# A nanobody against a Kitasatospora anti-sigma factor antagonist

A methionine, with its long and flexible nonpolar side chain, sits on a helix of this anti-sigma factor antagonist from Kitasatospora. Here we follow mutations in a nanobody modelled against that helix and its surroundings. Every structure and outcome below comes from structure prediction, and no binding has been measured.

Target sequence: MIDDEAFTVTVYDSDAGPVLACAGDLDLDTAPQLAAALEHALAARPAVLHIDLNDVDFISSSGLNVLLHARMDSEGAGCALWLTRPSQAATHLLEITGAGKVFTVTAELPAVR

Starting nanobody: QVQLVESGGGLVRTGGSLRLSCAASGSDSKILLAKWYRQAPGLQREWIATIYLLGGTEYASSVEGRFTGSRENEETVYLYLNNLEPEDTAVYYCEVLIAAYLRSYWGQGTQVTVSS

Modelled complex:
């Protein structure tokens, strides 16, 4: 049965490094799922890691906390962390919190490999 | 330029309490995320607490229930250390992510010594 889950994380390779493609609501209940995926991806110490936020419909403070935690962790891992295709919700949250300056943001998704 | 000052360490008896402070100063010194660590001589640095921008805290199991993190304001976080034991003796560090910069900053460390 195909489930209409509120949040998913899909991992795939691109010509610019691994991508975590997120979809749905990023809130208190779902943030741990993204946190776990980020922790796993950063353990491999990629040179670049993309978080694709195009299909994230809602981000709570818990979601922002996961992104900030990953930003700090990526520095320790020697990994450049990029936010790709931030949705309206993600863009709004970054603006109102002032957190946007700590992320590299792009409108373009790297090609799938 | 951002400066980080850790303070509040000292010598205290078993069962005592301390409040550690991590304060950022300078222009654009808003703390987005703070982590507290400690390191006893000859041991690896241990994560003990995380204090998030929009509320929320996490603790290592070794200190849960005894230590409490809080945010005083956008530029200062605290770590309350209660029911201290000799094994809590360590240098305590904060690591912070500052809004105006693309990197984290570390404090110089503050010594906590718990005597019997």
């Amino acid at each position: 049965m195909i489930d209409d889950e509120a949040f998913t994380v899909t991992v795939y390779d691109s010509d610019a490094g691994p991508v975590l493609a997120c979809a749905g609501d990023l809130d208190l209940d779902t943030a741990p799922q993204l946190a776990a995926a980020l922790e796993h991806a950063l353990a491999a110490r990629p040179a670049v890691l993309h978080i694709d936020l195009n299909d994230v419909d809602f981000i709570s403070s818990s979601g922002l906390n996961v992104l900030l935690h990953a930003r700090m962790d990526s520095e320790g891992a020697g990994c450049a962390l990029w936010l790709t295709r931030p949705s309206q919700a993600a863009t709004h949250l970054l603006e109102i919190t002032g957190a946007g300056k700590v992320f590299t943001v792009t409108a373009e998704l790297p090609a799938v490999r | 330029q951002v400066q980080l000052v850790e303070s509040g360490g000292g010598l205290v008896r078993t069962g005592g309490s301390l409040r550690l402070s991590c304060a950022a100063s300078g222009s654009d010194s808003k703390i987005l995320l703070a982590k507290w660590y400690r390191q006893a001589p000859g041991l690896q640095r241990e994560w003990i607490a995380t204090i998030y921008l929009l509320g929320g805290t996490e603790y290592a199991s070794s200190v849960e229930g005894r230590f409490t993190g809080s945010r005083e304001n956008e530029e200062t976080v605290y770590l309350y250390l209660n029911n201290l034991e000799p094994e809590d003796t360590a240098v305590y560090y904060c690591e912070v992510l500052i809004a105006a910069y693309l990197r984290s900053y570390w404090g110089q460390g503050t010594q906590v010594t718990v005597s019997s």

Numbering is sequential along each chain and follows no antibody scheme. The methionine is target Met72, on a helix that also carries Ser61, Asn65, Leu68, His69 and Arg71. Nearby lies a second stretch of the target, from Ile96 to Phe103. The nanobody meets this surface with its binding loops, CDR1, CDR2 and CDR3.

Mutations are always in the binder. Each candidate is compared with the working design, the best sequence so far. Because mutations come in pairs, we can seldom assign an effect to just one.

## The loops around target Leu68 and Arg71

With leucine 97 to valine and arginine 103 to lysine in place, predicted binding is weaker than for the starting design. In CDR3, Leu97 packs against target Arg71, while Arg103 only grazes target Arg71 and Glu75. The candidate has no reliable pose, so its contacts are unknown. Valine may be too short to reach across, and we keep the original.

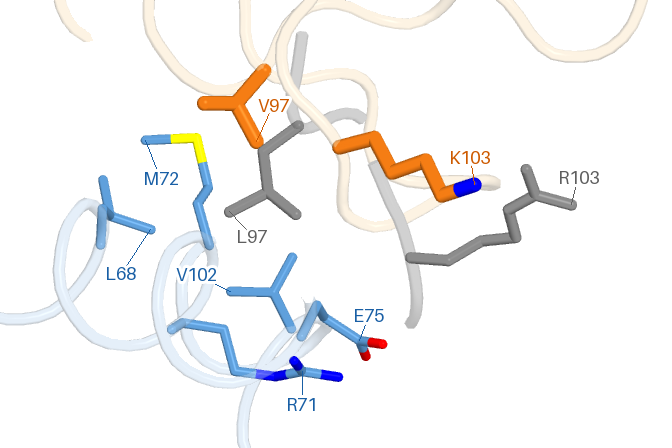
Leucine 97 to valine and arginine 103 to lysine near target Arg71, Met72 and Glu75, with old side chains gray, new ones orange and target residues blue. The close-ups each come from a single predicted structure, whose polar contacts are dashed; some don't hold up in repeat predictions, and the text doesn't count them.

Where lysine 30 to arginine and tyrosine 101 to aspartate are made, predicted affinity slips. Lys30 in CDR1 hydrogen-bonds to the backbone of target Thr97, and Tyr101 in CDR3 brushes target Val102. The model cannot place this candidate confidently. Arginine keeps the positive charge, whereas aspartate puts a new charge by a nonpolar residue, making it the likelier culprit.

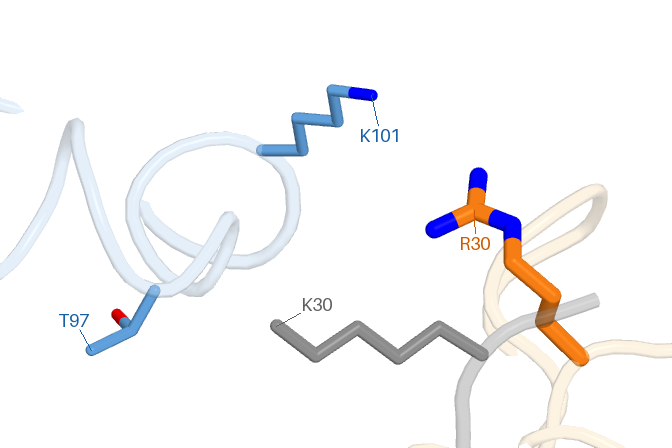
Lysine 30 to arginine, with target Thr97 and Lys101.

As a variant of the working design, leucine 32 to arginine with serine 104 to asparagine is a weaker predicted binder. Leu32 in CDR1 rests on target Leu68, Ala99 and Val102, a poor setting for a charge. Ser104 in CDR3 packs against target Met72 and hydrogen-bonds to Glu75, an arrangement a larger side chain could upset. No dependable pose emerges to separate these explanations.

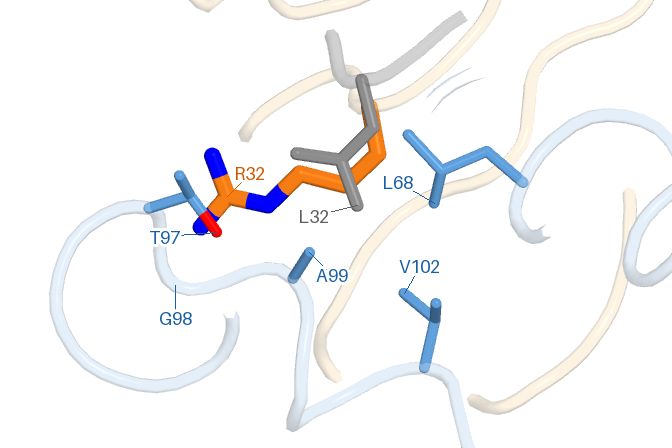
Leucine 32 to arginine, with target Leu68, Ala99 and Val102.

## The face bearing target Asn65 and His69

Against the target, tyrosine 52 to phenylalanine with leucine 97 to glutamate makes for a worse binder in the prediction. Tyr52 in CDR2 lies against target Asn65, and phenylalanine keeps its ring. Glutamate could in principle pair with target Arg71, yet the pose becomes uncertain. Leucine's nonpolar packing may matter more here than a matching charge.

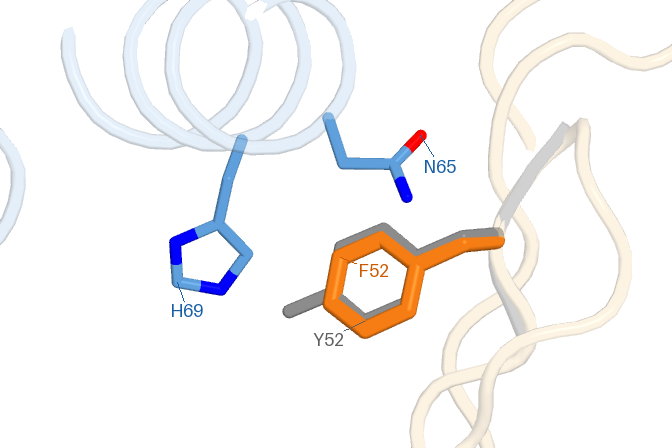
Tyrosine 52 to phenylalanine, laid onto the earlier design's pose beside target Asn65 and His69.

For the lysine 30 to glutamine and lysine 35 to isoleucine variant, computed affinity declines. Binder Lys35 hydrogen-bonds to target His69, packs against His69 and Met72, and forms a salt bridge with Asp73. Isoleucine cannot supply those polar interactions, and glutamine removes the charge near the backbone of target Thr97. Either loss could explain why the model finds no settled pose.

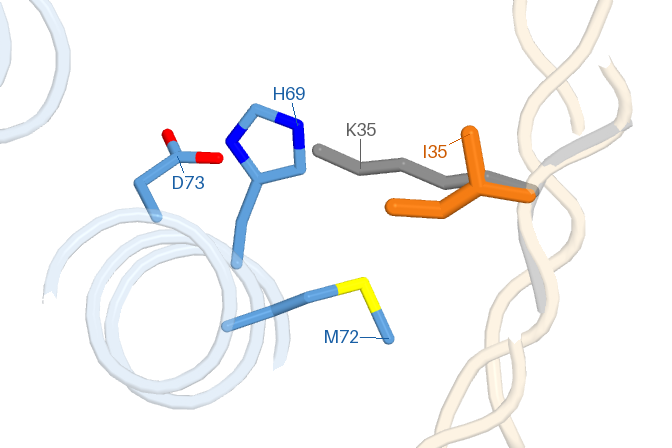
Lysine 35 to isoleucine, laid onto the earlier design's pose beside target His69, Met72 and Asp73.

The next candidate pairs glycine 55 to glutamate with arginine 103 to proline, and the predicted verdict is stabilizing for binding. The backbone of Gly55 in CDR2 hydrogen-bonds to target Asn65, which Glu55 only grazes. Pro103, like the arginine before it, hardly meets target Glu75. These contacts do not explain the gain, although proline might stiffen CDR3. Both mutations enter the working design.

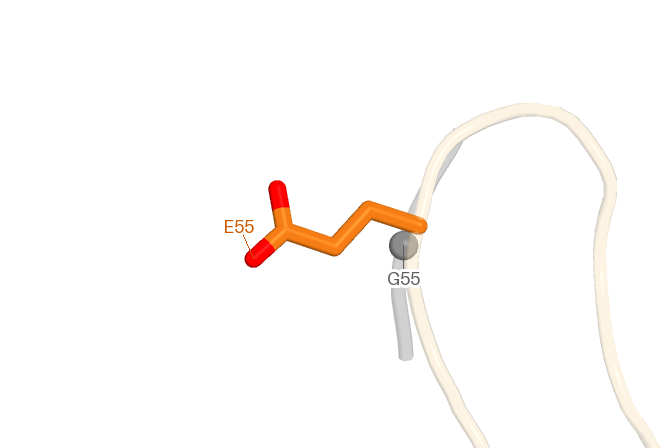
Glycine 55 to glutamate, with no target residue close enough to be drawn.

## CDR3 beside target Arg71 and Val102

With tyrosine 52 to phenylalanine and leucine 102 to tyrosine in place, predicted binding is about the same as for the working design. Phe52 keeps the contact with target Asn65 and adds His69. Binder Tyr102 loses the leucine's packing against target Val102 and its backbone hydrogen bond to Arg71. The changes may offset each other, and neither is kept.

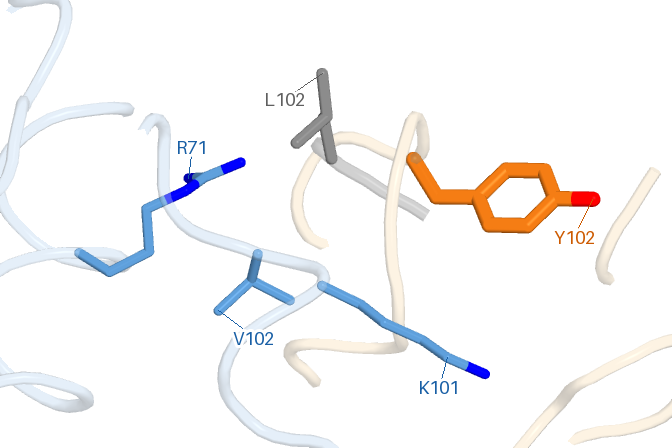
Leucine 102 to tyrosine, with target Arg71, Lys101 and Val102.

Where aspartate 28 to asparagine and leucine 97 to asparagine are made, predicted affinity falls sharply. Asp28 in CDR1 only skims target Lys101, but binder Leu97 now packs against both Arg71 and Val102 of the target. The candidate cannot be placed reliably. Asparagine is close to leucine in size but polar, which suggests that position 97 needs a nonpolar surface.

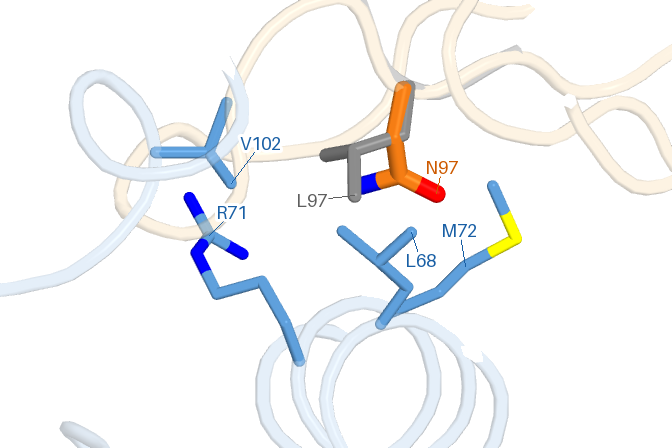
Leucine 97 to asparagine, laid onto the earlier design's pose among target Leu68, Arg71, Met72 and Val102.

As a variant of the working design, glutamate 55 to asparagine with leucine 97 to tyrosine is a far weaker predicted binder, again without a trustworthy pose. Binder Glu55 has little contact to lose, while a tyrosine ring may be too bulky between target Arg71 and Val102. Shorter, charged, polar and larger replacements for Leu97 have all fared poorly, though always alongside another mutation.

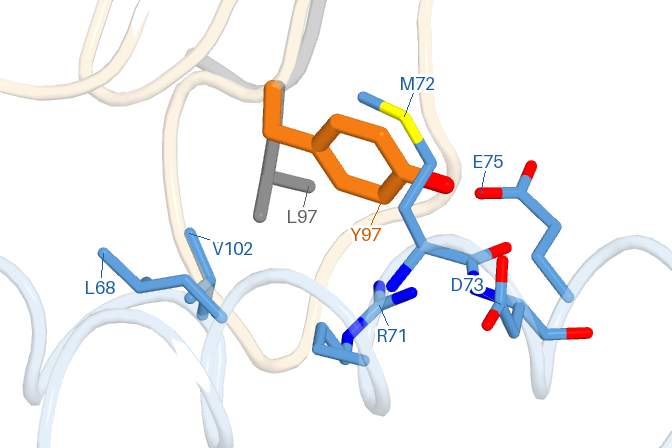
Leucine 97 to tyrosine, laid onto the earlier design's pose near target Arg71, Met72 and Val102.

## The stretch from target Ile96 to Phe103

Against the target, lysine 30 to arginine with glutamate 95 to leucine makes for a far better predicted binder. Arg30 keeps the hydrogen bond to the backbone of target Thr97, packs on that residue and also bonds to the backbone of Ile96. Its broad guanidinium group suits the exposed carbonyls typical of a helix end. In CDR3, Leu95 replaces a charge against target Met72 with a nonpolar side chain. Binder Leu32 and Ala99 also gain contact with target Gly98.

Both mutations are carried forward, and either may drive the gain. Arginine's showing here also points to aspartate 101 as the trouble in its earlier pairing.

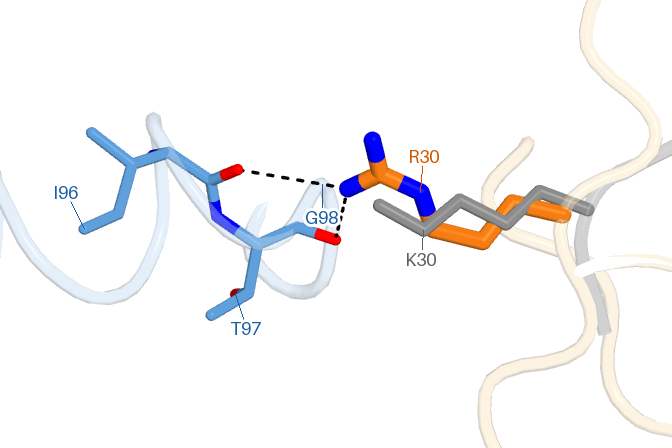
Lysine 30 to arginine, with target Ile96, Thr97 and Gly98.

For the alanine 100 to glycine and tyrosine 101 to glutamate variant, computed affinity declines. Binder position 100 stays at the fringe. Tyr101 now packs on target Val102 and makes a backbone-to-backbone hydrogen bond with Lys101, whereas Glu101 merely brushes Val102. Binder Arg30 also loses its bonds to the target backbone and sits near the like charge of target Lys101, so the disturbance seems to spread between loops.

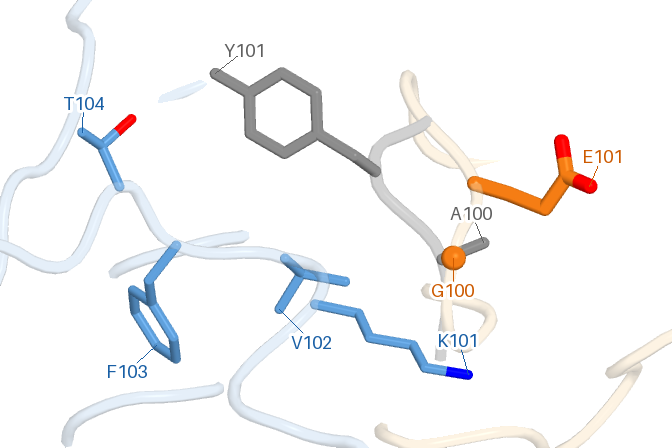
Tyrosine 101 to glutamate and alanine 100 to glycine, with target Lys101, Val102 and Phe103.

## CDR1 and CDR2 between the target helices

Next comes arginine 30 to leucine with leucine 33 to tyrosine, predicted to be strongly destabilizing for binding. A leucine side chain cannot donate Arg30's hydrogen bonds to target Ile96 and Thr97. Leu33 in CDR1 fits against target Leu68 and Met72, where a rigid ring might crowd the helix. With the pose unresolved, both remain suspects.

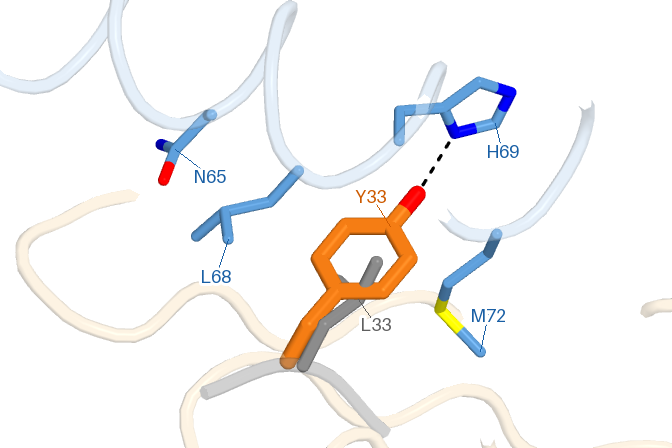
Leucine 33 to tyrosine, with target Asn65, Leu68, His69 and Met72.

With leucine 54 to methionine and leucine 102 to valine in place, predicted binding is weaker. Leu54 in CDR2 spans target Ser61, Leu64 and Thr97, and methionine gives up Thr97. Binder Val102 keeps the backbone bond to target Arg71. Contacts with target Ile96 and Gly98 also disappear, suggesting that branched leucine at 54 helps seat this side of the interface.

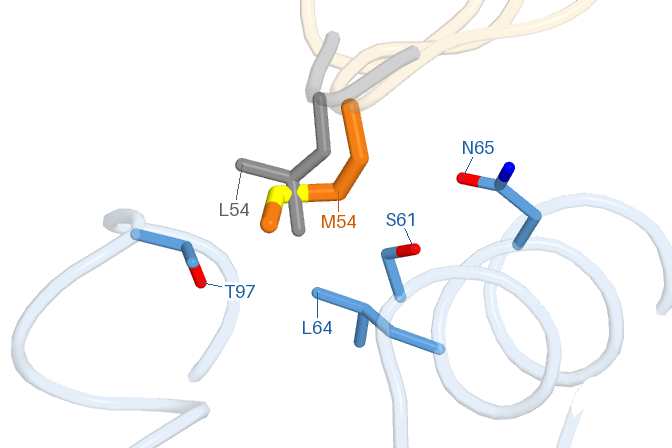
Leucine 54 to methionine, with target Ser61, Leu64, Asn65 and Thr97.

Where leucine 32 to threonine and tyrosine 101 to methionine are made, predicted affinity drops steeply. Leu32 covers target Leu68, Gly98, Ala99 and Val102, but the smaller, more polar threonine reaches only Val102. Binder Met101 loses the tyrosine's contacts and just grazes target Arg71. As with the earlier arginine at 32, a poorer match to the nonpolar patch is a plausible cause.

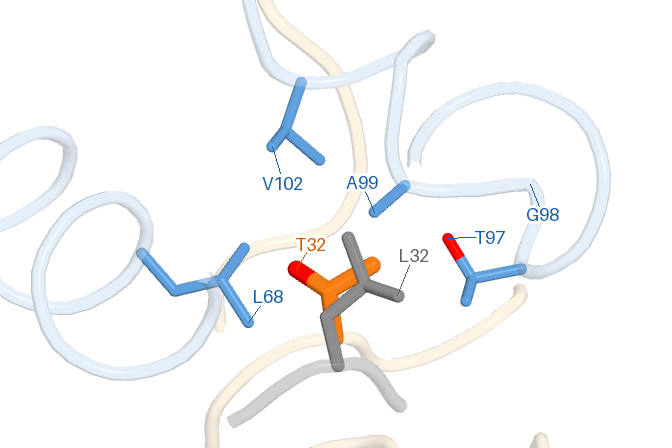
Leucine 32 to threonine, with target Leu68, Gly98, Ala99 and Val102.

As a variant of the working design, leucine 33 to methionine with leucine 53 to isoleucine is a stronger predicted binder. Met33 keeps target Leu68 and Met72 and adds His69, perhaps because a flexible chain follows the helix surface. In CDR2, Ile53 packs against target Thr97, which leucine scarcely reaches. Although binder Leu32 loses target Gly98, the pair joins the working design.

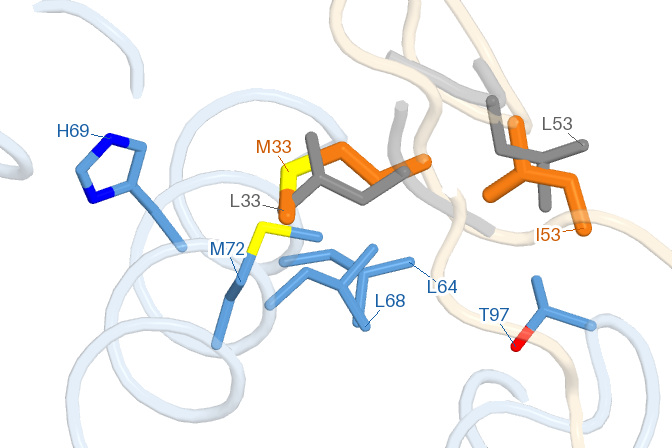
Leucine 33 to methionine and leucine 53 to isoleucine, with target Leu68, His69, Met72 and Thr97.

Against the target, arginine 30 to threonine with tyrosine 52 to arginine makes for a far worse predicted binder. Thr30 holds no steady contact and is probably too short to reach target Ile96 and Thr97. Arg52 still packs on target Asn65. Contacts gained elsewhere, including a salt bridge from binder Lys35 to target Asp73, do not compensate.

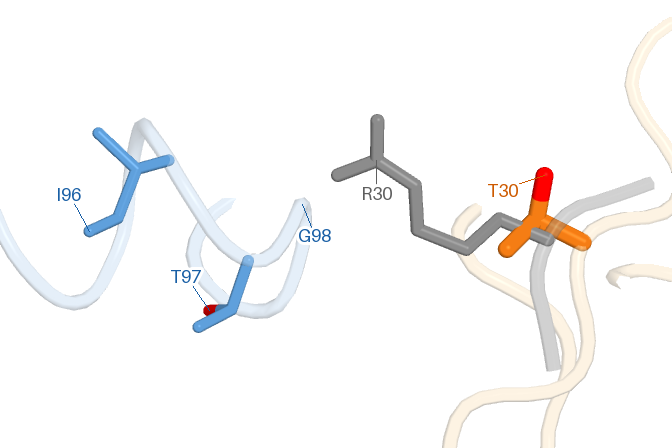
Arginine 30 to threonine, with target Ile96, Thr97 and Gly98.

## The rim at target Lys101

For the tyrosine 52 to phenylalanine and tyrosine 101 to valine variant, computed affinity holds steady. Phe52 again packs on target Asn65 and His69, so the hydroxyl looks dispensable. Binder Val101 gives up the tyrosine's backbone bond to target Lys101 and its packing on Val102 and Phe103. That loss is either small or offset, and the working design stands.

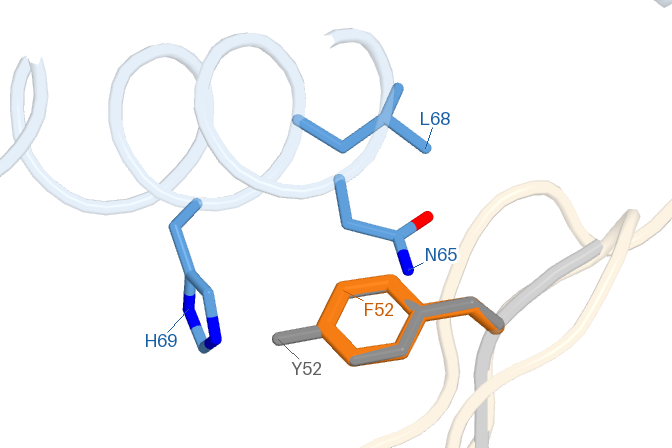
Tyrosine 52 to phenylalanine, with target Asn65, Leu68 and His69.

Alanine 100 to glutamine with tyrosine 101 to valine is predicted to be destabilizing for binding. Like alanine, binder Gln100 only skirts target Lys101 and Val102, and valine again loses the tyrosine's contacts. Since valine is tolerated alongside Phe52, either glutamine carries a cost or phenylalanine masks one from valine.

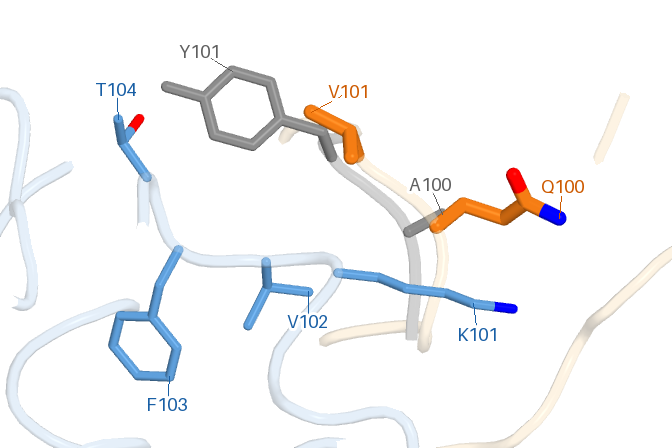
Tyrosine 101 to valine and alanine 100 to glutamine, with target Lys101, Val102 and Phe103.

With alanine 99 to glutamine and tyrosine 101 to valine in place, predicted binding is weaker. Binder Gln99 keeps alanine's contact with target Gly98 and adds Lys101, but valine makes no lasting contact. Binder Leu102 trades its backbone bond to target Arg71 for packing on Arg71 and Val102. CDR3 seems to shift unfavorably, and neither mutation is kept.

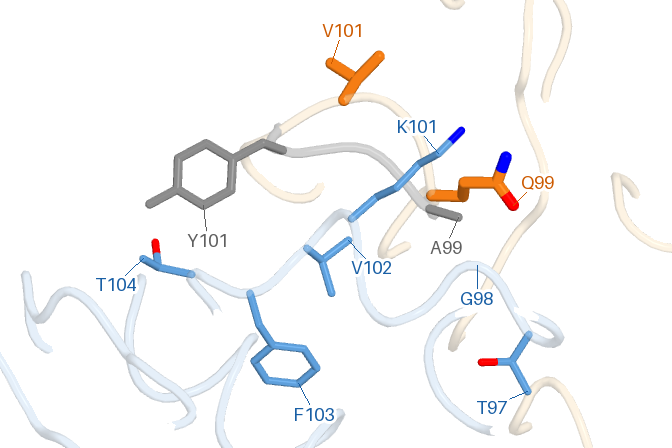
Alanine 99 to glutamine and tyrosine 101 to valine, with target Gly98, Lys101, Val102 and Phe103.

## What the target asks of a binder

The best design carries lysine 30 to arginine, leucine 33 to methionine, leucine 53 to isoleucine, glycine 55 to glutamate, glutamate 95 to leucine and arginine 103 to proline. It is predicted to bind far better than the starting nanobody, with a confidently modelled interface.

Final nanobody: QVQLVESGGGLVRTGGSLRLSCAASGSDSRILMAKWYRQAPGLQREWIATIYILEGTEYASSVEGRFTGSRENEETVYLYLNNLEPEDTAVYYCLVLIAAYLPSYWGQGTQVTVSS

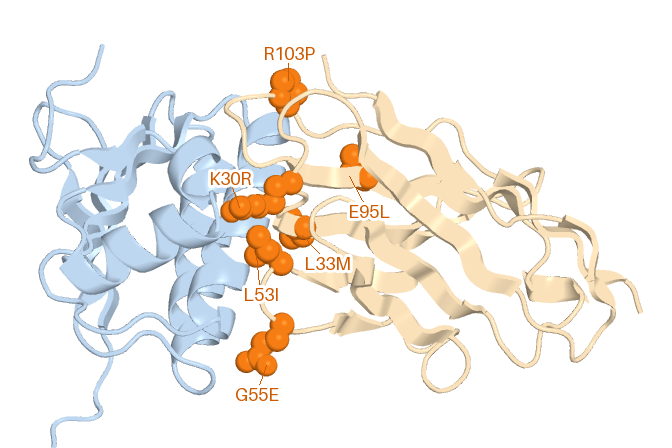
The whole final complex, with the target pale blue, the binder pale orange and side chains that differ from the start as orange spheres.

The predictions favor a nonpolar, aliphatic center. Binder Leu32 covers target Leu68, Ala99 and Val102, binder Met33 and Leu95 meet target Met72, and binder Leu97 lies against target Arg71 and Val102. Binder Ile53 and Leu54 extend this packing to target Thr97.

Around that center, they favor well-placed polar groups, notably a long hydrogen-bond donor, arginine, at binder position 30 for the backbone of target Ile96 and Thr97. In the final model, binder Lys35 bonds to target His69, Ser104 to target Glu75 and Glu55 to target Ser61 and Asn65, while Asp28 pairs with target Lys101. Binder position 52 accepts tyrosine or phenylalanine, and tyrosine is the safest choice at 101.

Bearing in mind that every mutation has a partner, the predictions argue against replacing binder Leu32 or Leu97, placing a short or uncharged residue at 30, a bulky ring at 33, or an acidic side chain at 101.